Editing a nanobody against the MPN domain of VS_0182

The starting design was a 117-residue nanobody modelled against the MPN domain of VS_0182, a UPF0758 protein from Vibrio atlanticus. It sat across a helix near the start of the domain, with its CDR3 loop reaching over to neighbouring loops. Nothing here was measured: the structures were predictions, and every binding outcome was inferred from them.

Target sequence: ALTSPSHTKLYLSSILRDRQREAFYILFLDNQNRVIKDEVMFEGTIDAASVYPREVVKRALHHNAAALILAHNHPSGVAEPSQADRRITRRLTDALALVDIRILDHFVVGDGEVISFAERGWI

Starting nanobody: EVQLVESGGGLVQPGRSLTLSCAASGFTFRLYIMGWYRQAPGKQRELVAAILNKITLYADSVKGRFTISRDNAKNSIYLQMNSLRPEDTALYYCAASSIQNLYKMYWGQGTQVTVSS

A model of the two together, with the target as the first chain:
Amino acid sequence: ALTSPSHTKLYLSSILRDRQREAFYILFLDNQNRVIKDEVMFEGTIDAASVYPREVVKRALHHNAAALILAHNHPSGVAEPSQADRRITRRLTDALALVDIRILDHFVVGDGEVISFAERGWI
Amino acid sequence: EVQLVESGGGLVQPGRSLTLSCAASGFTFRLYIMGWYRQAPGKQRELVAAILNKITLYADSVKGRFTISRDNAKNSIYLQMNSLRPEDTALYYCAASSIQNLYKMYWGQGTQVTVSS
């Protein structure tokens, strides 16, 4: 069946677009890509000092997730991902791969635009 | 069983308007993401518009000309298409997905819109 990043972008925008601070959000998925749970994992500036792979791994294992979709917002409204966004995405991908959990995409939510790492070829 | 039934397609002259409707059943309508997609011959199916509650998303090619709306009481979505152009000619599909399975899309059978003189 066709996947629809447009529907995922719309959903994530409804949750993240109007937030005043950065929030790192995760959709925890089962083996059939159904959402088991979605939640805010971290708040504040998203970088290596604020995003903890250990905590993401713990939460993913708690939910018995097979895959994750990552998201965060830019309160500035500019959705273009930063170098820090790309580095943390790689760190999380590597950490979760060690426990056989895939990261399917990372969405960055701005004002009026949502950018997908997978559409950019970065995942 | 999820069912999506489109209607309202037809042949129209450029510059005219047309309204498409999609009646939905078999799921809790207000909890689903609904959308309109289109496919012209030889091209891939593309998003036209999508809606969740009051939040909408439009393809750049239709912004300002097309409007998606939903009526939860009638389990229906609509696409108001104004200022139609020949490049809007396509088979238009209603689509639905739930947030519980964002990779599962349900599709209607489509309604043809043809814009020509």

Residues are numbered sequentially along each chain, without an antibody numbering scheme. The binder's Ile33 and Met105 rested against target His7, while its Tyr37 and Ser97 hydrogen-bonded to that histidine. In CDR2, Leu52, Ile55 and Leu57 together covered target Ser6, Leu10, Tyr11 and Ser14. In CDR3, Gln100 made a backbone hydrogen bond with target Val35. Each mutant was made by editing the best nanobody so far, called the parent.

The first mutant changed isoleucine 33 to glutamine and tyrosine 103 to methionine, and it ranked lower than the parent. Ile33, in CDR1, had touched target His7, and Tyr103, in CDR3, had lain against target Asn33 and Ile69. The mutant could not be placed reliably on the target, and neither edit can be blamed alone.

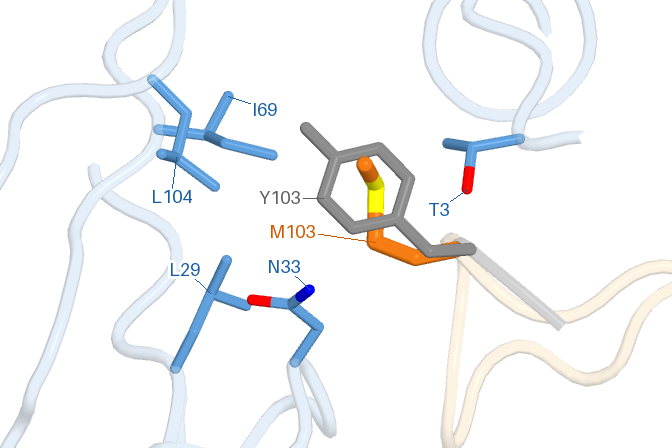
Tyrosine 103 to methionine, with the old side chain in gray, the new one in orange, and target residues including Asn33, Ile69 and Leu104 in blue. Only one of the repeated predictions is pictured each time, with dashes for its possible hydrogen bonds; the description keeps to bonds found in a majority of the models.

Changing isoleucine 51 to glutamine and leucine 102 to threonine was predicted to impair binding. Ile51 had only grazed target Leu10, whereas Leu102 had leaned on target Thr8. Both edits made a hydrophobic position more polar, but with no dependable model of the complex, the cause stayed unclear.

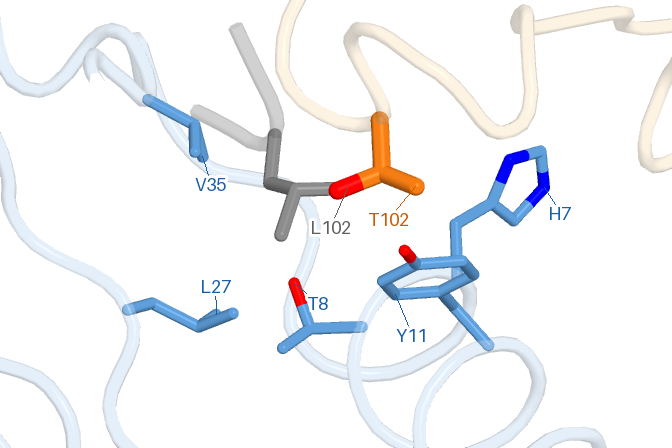
Leucine 102 to threonine, near target Thr8, Tyr11 and Val35.

With serine 97 to aspartate, predicted affinity fell sharply. The serine, at the base of CDR3, had hydrogen-bonded to target His7, and the mutant had no convincing bound arrangement. Aspartate often pairs well with histidine, but this spot may be too enclosed for a larger, charged group that must shed water to enter.

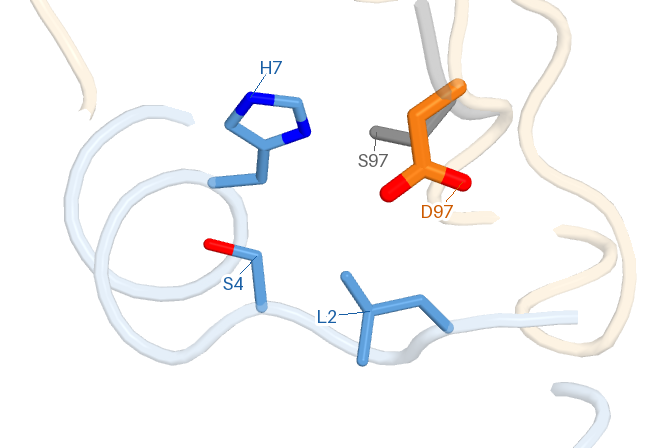
Serine 97 to aspartate, beside target Leu2, Ser4 and His7.

Isoleucine 55 to tyrosine gave a better predicted binder, which became the parent. The isoleucine had covered target Leu10 and Ser14. The tyrosine reached farther along the helix, lying against Ser14 and Arg17 and hydrogen-bonding to Asp18. A broad ring ending in a hydroxyl probably suits this stretch, where the target surface turns from hydrophobic to charged.

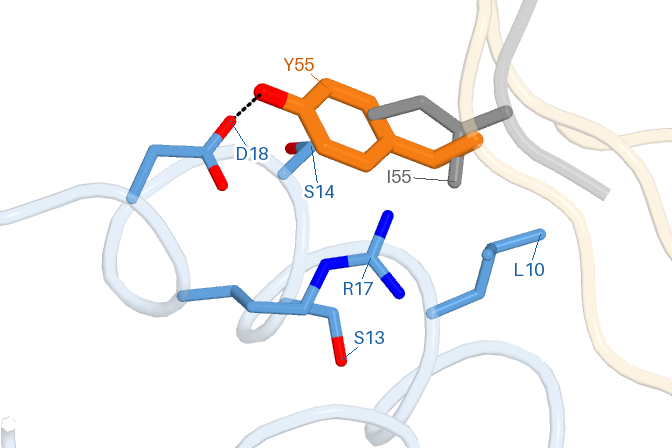
Isoleucine 55 to tyrosine, with target Leu10, Ser14, Arg17 and Asp18.

The next mutant combined isoleucine 99 to proline with tyrosine 103 to serine. It ranked higher, and both edits were kept. Proline preserved the contact with target Tyr11. Position 103 gave up its packing against target Asn33, Ile69 and Leu104 for two hydrogen bonds, one from its backbone to target Thr3 and one to the backbone of target Gln32. Nearby, the binder's Leu102 moved from target Thr8 and Tyr11 to Leu2, and its Gln100 settled against target Val35. A stiffer backbone and a smaller side chain may together have let CDR3 seat differently.

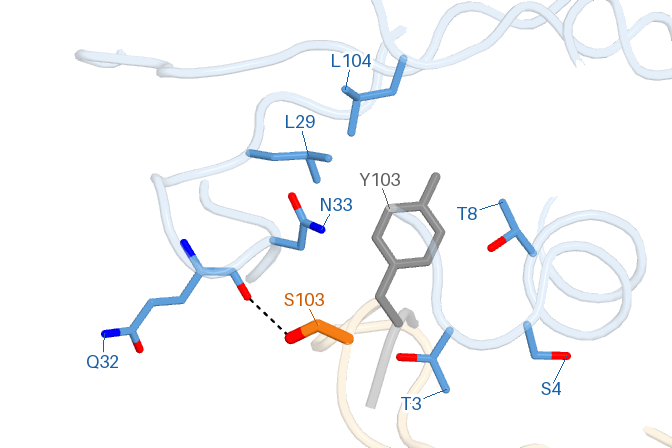
Tyrosine 103 to serine, among target Thr3, Gln32, Asn33 and Leu104.

Methionine 105 to histidine was predicted to be very harmful. The methionine had spanned target Thr3, Ser4 and His7, while the histidine reached only His7. The binder's Leu102 also slid back to target Thr8 and Tyr11, losing Leu2 and a backbone hydrogen bond with Thr3. A flexible, nonpolar chain seems to fit here in a way that supports the rest of the loop.

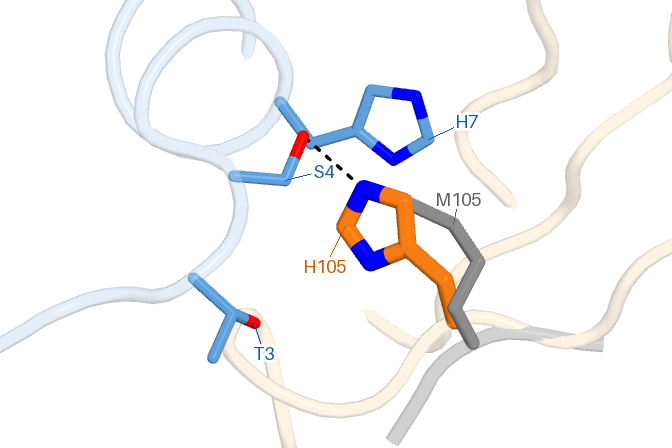
Methionine 105 to histidine, next to target Thr3, Ser4 and His7.

Predicted affinity fell when serine 103 to alanine was paired with methionine 105 to valine. Alanine lacked the serine's hydrogen bonds to target Thr3 and Gln32, and the short valine touched only target His7. The binder's Leu102 again lost its hold on target Leu2 and Thr3. Either edit could have loosened this end of the interface.

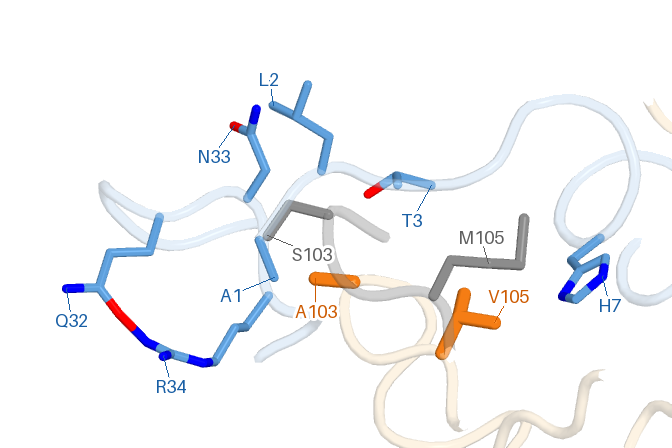
Serine 103 to alanine and methionine 105 to valine, with target Thr3, His7 and Gln32.

A mutant carrying isoleucine 51 to phenylalanine and tyrosine 55 to glutamine ranked far lower. In the parent, Tyr55 lay along target Leu10, Ser13, Ser14 and Arg17 and bonded to Asp18, while Ile51 hardly met the target. No trustworthy pose emerged for the mutant. Loss of the tyrosine ring and crowding within the nanobody at position 51 are both possible causes.

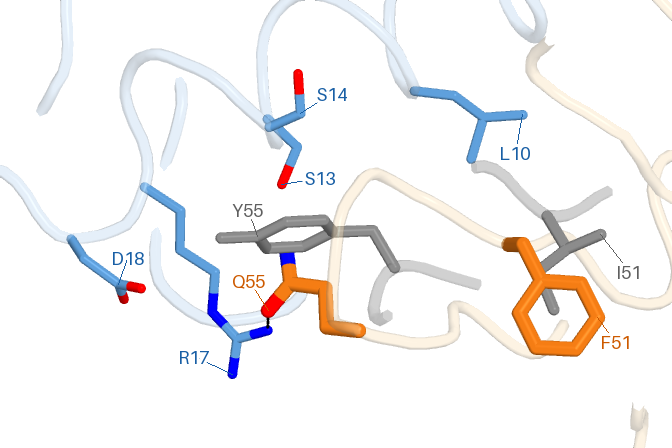
Tyrosine 55 to glutamine and isoleucine 51 to phenylalanine, with target Leu10, Ser14, Arg17 and Asp18.

Asparagine 101 to serine made a poorer predicted binder. The asparagine had only brushed target Gln32, Asn33 and Arg34, and the serine still brushed the latter two. Such faint contacts do not explain the result.

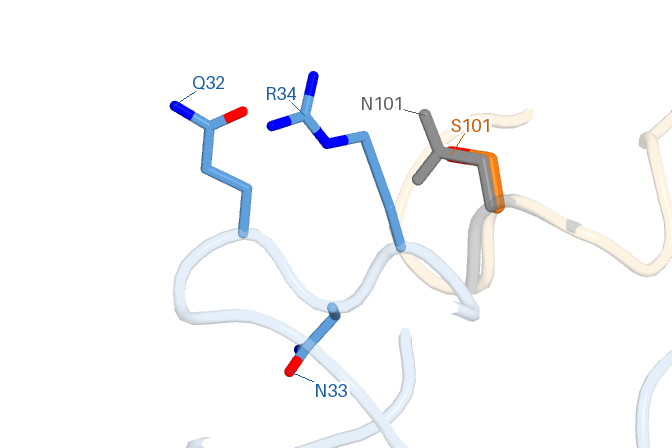
Asparagine 101 to serine, beside target Gln32, Asn33 and Arg34.

Together, tyrosine 55 to glycine and serine 103 to tyrosine were predicted to impair binding severely. Glycine kept just a trace of contact with target Leu10, leaving the end of the helix uncovered. Tyr103 returned to target Asn33, Ile69 and Leu104 in place of the serine's hydrogen bonds, and the binder's Leu102 let go of target Leu2 and Thr3. Both loops lost contacts, so the cost may have been shared.

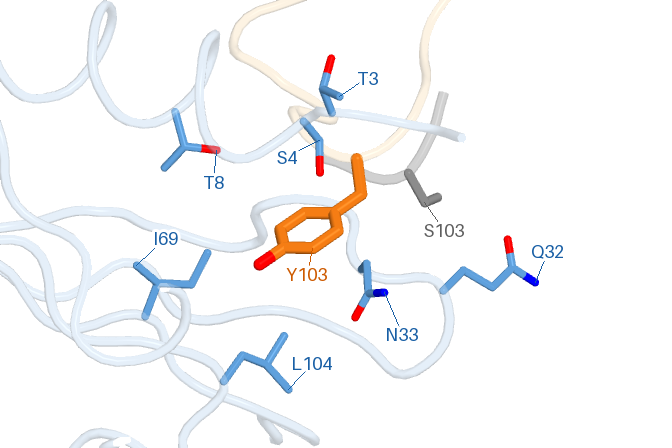
Serine 103 to tyrosine, with target Thr3, Gln32, Asn33, Ile69 and Leu104.

Tyrosine 55 to phenylalanine, made alongside serine 97 to threonine, ranked lower. Phenylalanine kept the ring's packing but had no hydroxyl for target Asp18, and the binder's Lys54 ended up near the similarly charged target Arg17. Threonine still hydrogen-bonded to target His7 and now pressed against it too, while CDR3 lost contacts with target Leu2, Thr3 and Val35. The missing hydroxyl, the added methyl group or both could be responsible.

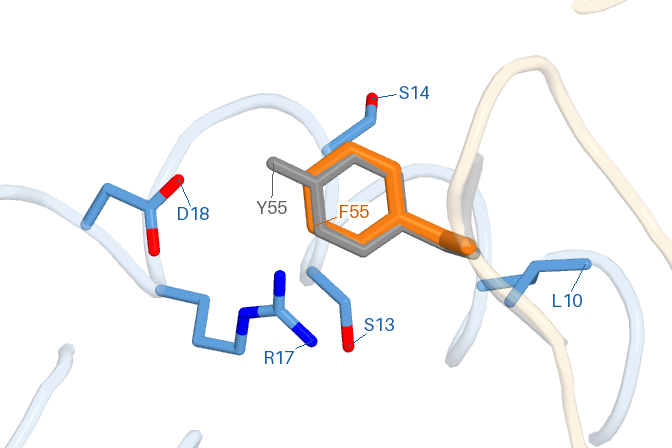
Tyrosine 55 to phenylalanine, along target Leu10, Ser13, Ser14, Arg17 and Asp18.

Leucine 52 to threonine with serine 103 to arginine produced a much poorer predicted binder. Leu52 had covered target Leu10 and Tyr11, and Ser103 had bonded to target Thr3 and Gln32. The mutant's placement was too uncertain to read new contacts from. Plausibly, threonine offered too little hydrophobic surface, or arginine was too long for the serine's site.

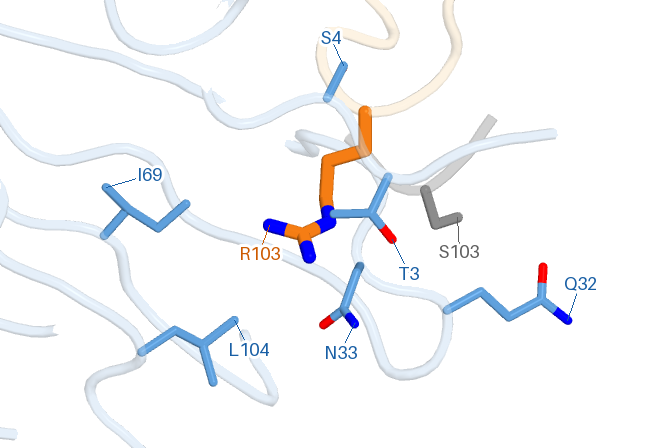
Serine 103 to arginine, near target Thr3, Gln32, Asn33 and Ile69.

Isoleucine 33 to valine was predicted to be harmless, ranking about level with the parent. Valine met target His7 just as isoleucine had, which suggests that the extra carbon contributed little. The parent kept its isoleucine.

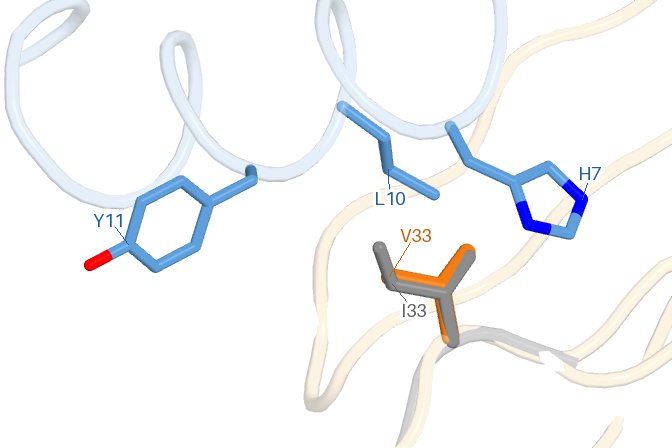
Isoleucine 33 to valine, with target His7, Leu10 and Tyr11.

With leucine 52 to phenylalanine and glutamine 100 to arginine, predicted affinity rose, and this mutant became the parent. Phenylalanine kept target Leu10 and Tyr11 and extended to Ser14. Arginine preserved the backbone pairing and packing with target Val35, added another hydrogen bond to that residue's backbone, and formed a salt bridge with target Asp38. Wider coverage of the helix and a complementary charge could each have helped, but neither edit was tried alone.

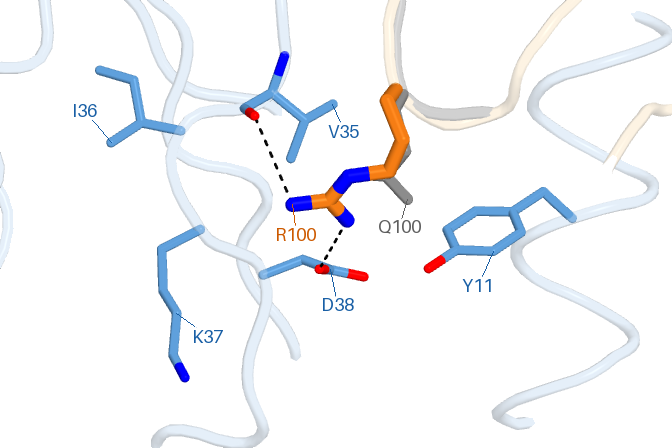
Glutamine 100 to arginine, beside target Val35, Ile36, Lys37 and Asp38.

Changing phenylalanine 52 to isoleucine and tyrosine 55 to leucine was predicted to be harmful. Position 52 no longer reached target Ser14, and position 55 lost target Arg17 and Asp18. Both new side chains still touched target Leu10, so hydrophobic character alone apparently did not replace the reach of the aromatic pair.

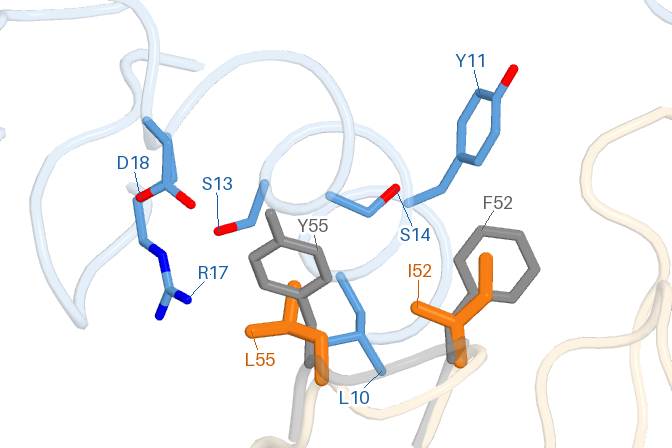
Tyrosine 55 to leucine and phenylalanine 52 to isoleucine, with target Leu10, Tyr11, Ser14, Arg17 and Asp18.

Isoleucine 33 to histidine ranked far lower. The histidine stayed against target His7 and even added a hydrogen bond to its backbone, so the contacts do not account for the drop. Given that valine was tolerated, one possibility is that this site prefers a compact, nonpolar side chain to a polar ring.

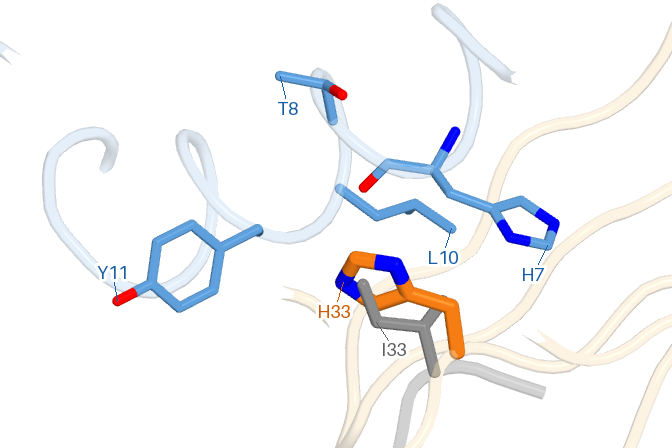
Isoleucine 33 to histidine, near target His7, Thr8, Leu10 and Tyr11.

Proline 99 to valine plus asparagine 101 to glycine sent predicted affinity steeply down. Valine still touched target Tyr11, while glycine made no lasting contact. Elsewhere in CDR3, Arg100 lost its extra hydrogen bond to target Val35, and Leu102 came away from target Leu2 and Leu29. Both edits allow more backbone motion, which may have unsettled these neighbours.

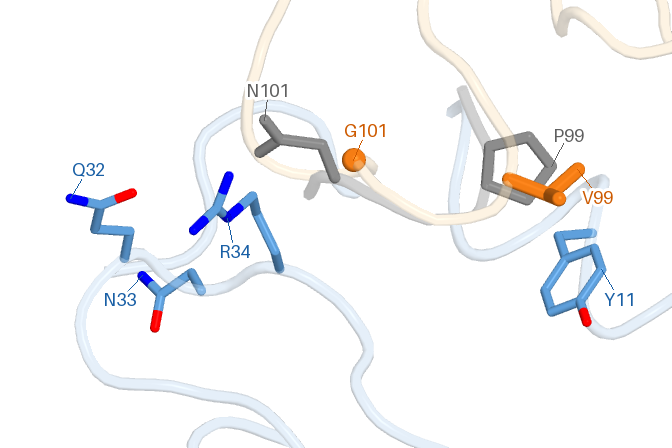
Proline 99 to valine and asparagine 101 to glycine, with target Tyr11, Gln32, Asn33 and Arg34.

Leucine 57 to phenylalanine left predicted binding essentially unchanged and was not carried forward. The leucine had rested on target Ser6, and the ring lay on target Leu10 instead. One contact seems to have been traded for another of similar value.

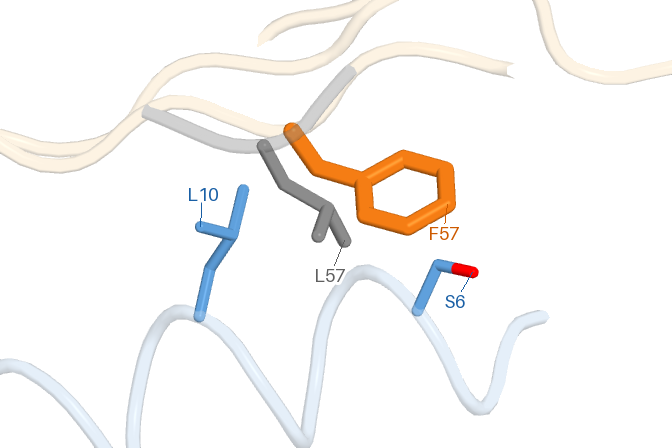
Leucine 57 to phenylalanine, beside target Ser6 and Leu10.

Tyrosine 55 to isoleucine and proline 99 to isoleucine, which restored two starting residues, gave a far poorer predicted binder. Ile55 held target Leu10 and Ser14 but lost Ser13, Arg17 and Asp18. Ile99 kept target Tyr11, although the adjacent Arg100 lost its extra bond to target Val35. The earlier single edit at position 55 suggests that losing the tyrosine mattered, while the proline's share remained unknown.

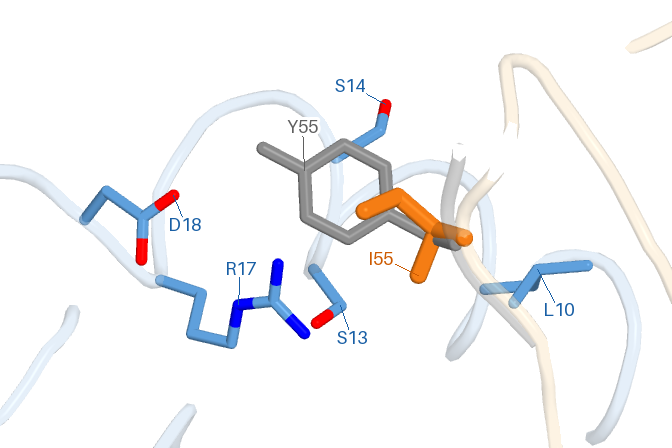
Tyrosine 55 to isoleucine, with target Leu10, Ser13, Ser14, Arg17 and Asp18.

The best design overall carried five edits: leucine 52 to phenylalanine, isoleucine 55 to tyrosine, isoleucine 99 to proline, glutamine 100 to arginine and tyrosine 103 to serine. It ranked far higher than the starting nanobody. Its interface was predicted with confidence and also included a salt bridge from the binder's Lys54 to target Asp18.

Final nanobody: EVQLVESGGGLVQPGRSLTLSCAASGFTFRLYIMGWYRQAPGKQRELVAAIFNKYTLYADSVKGRFTISRDNAKNSIYLQMNSLRPEDTALYYCAASSPRNLSKMYWGQGTQVTVSS

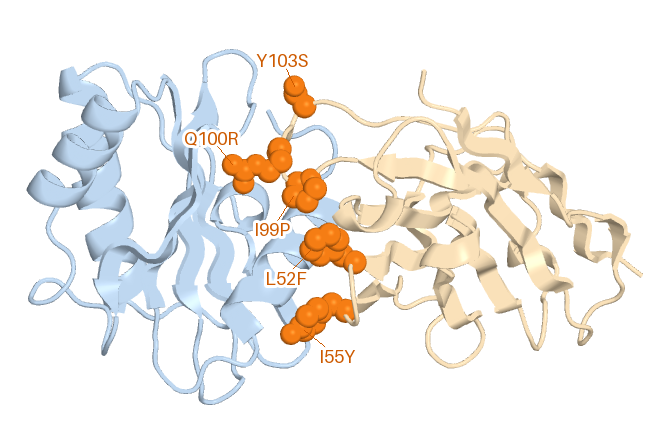
The whole final complex, with the target in pale blue, the binder in pale orange and the side chains that differ from the start as orange spheres.

Against this target, the predictions favor a close fit around its His7: a compact hydrophobic residue such as isoleucine or valine at binder position 33, a small serine for the hydrogen bond at 97, and a flexible methionine at 105, alongside the unedited Tyr37. Farther along the helix they favor aromatic side chains in CDR2. The clearest case is tyrosine at 55, whose ring covers the helix while its hydroxyl reaches target Asp18. Phenylalanine at 52 was favored as part of a pair, and position 57 accepted either leucine or phenylalanine.

In CDR3, the predictions favor proline at 99, arginine at 100 facing target Val35 and Asp38, asparagine at 101, leucine at 102 against target Leu2, Leu29 and Val35, and a small, polar serine at 103, though most of that evidence came from paired edits. They argue against histidine at binder positions 33 or 105, aspartate at 97, shorter side chains at 55 or 101, and edits that pull Leu102 away from the first residues of the target.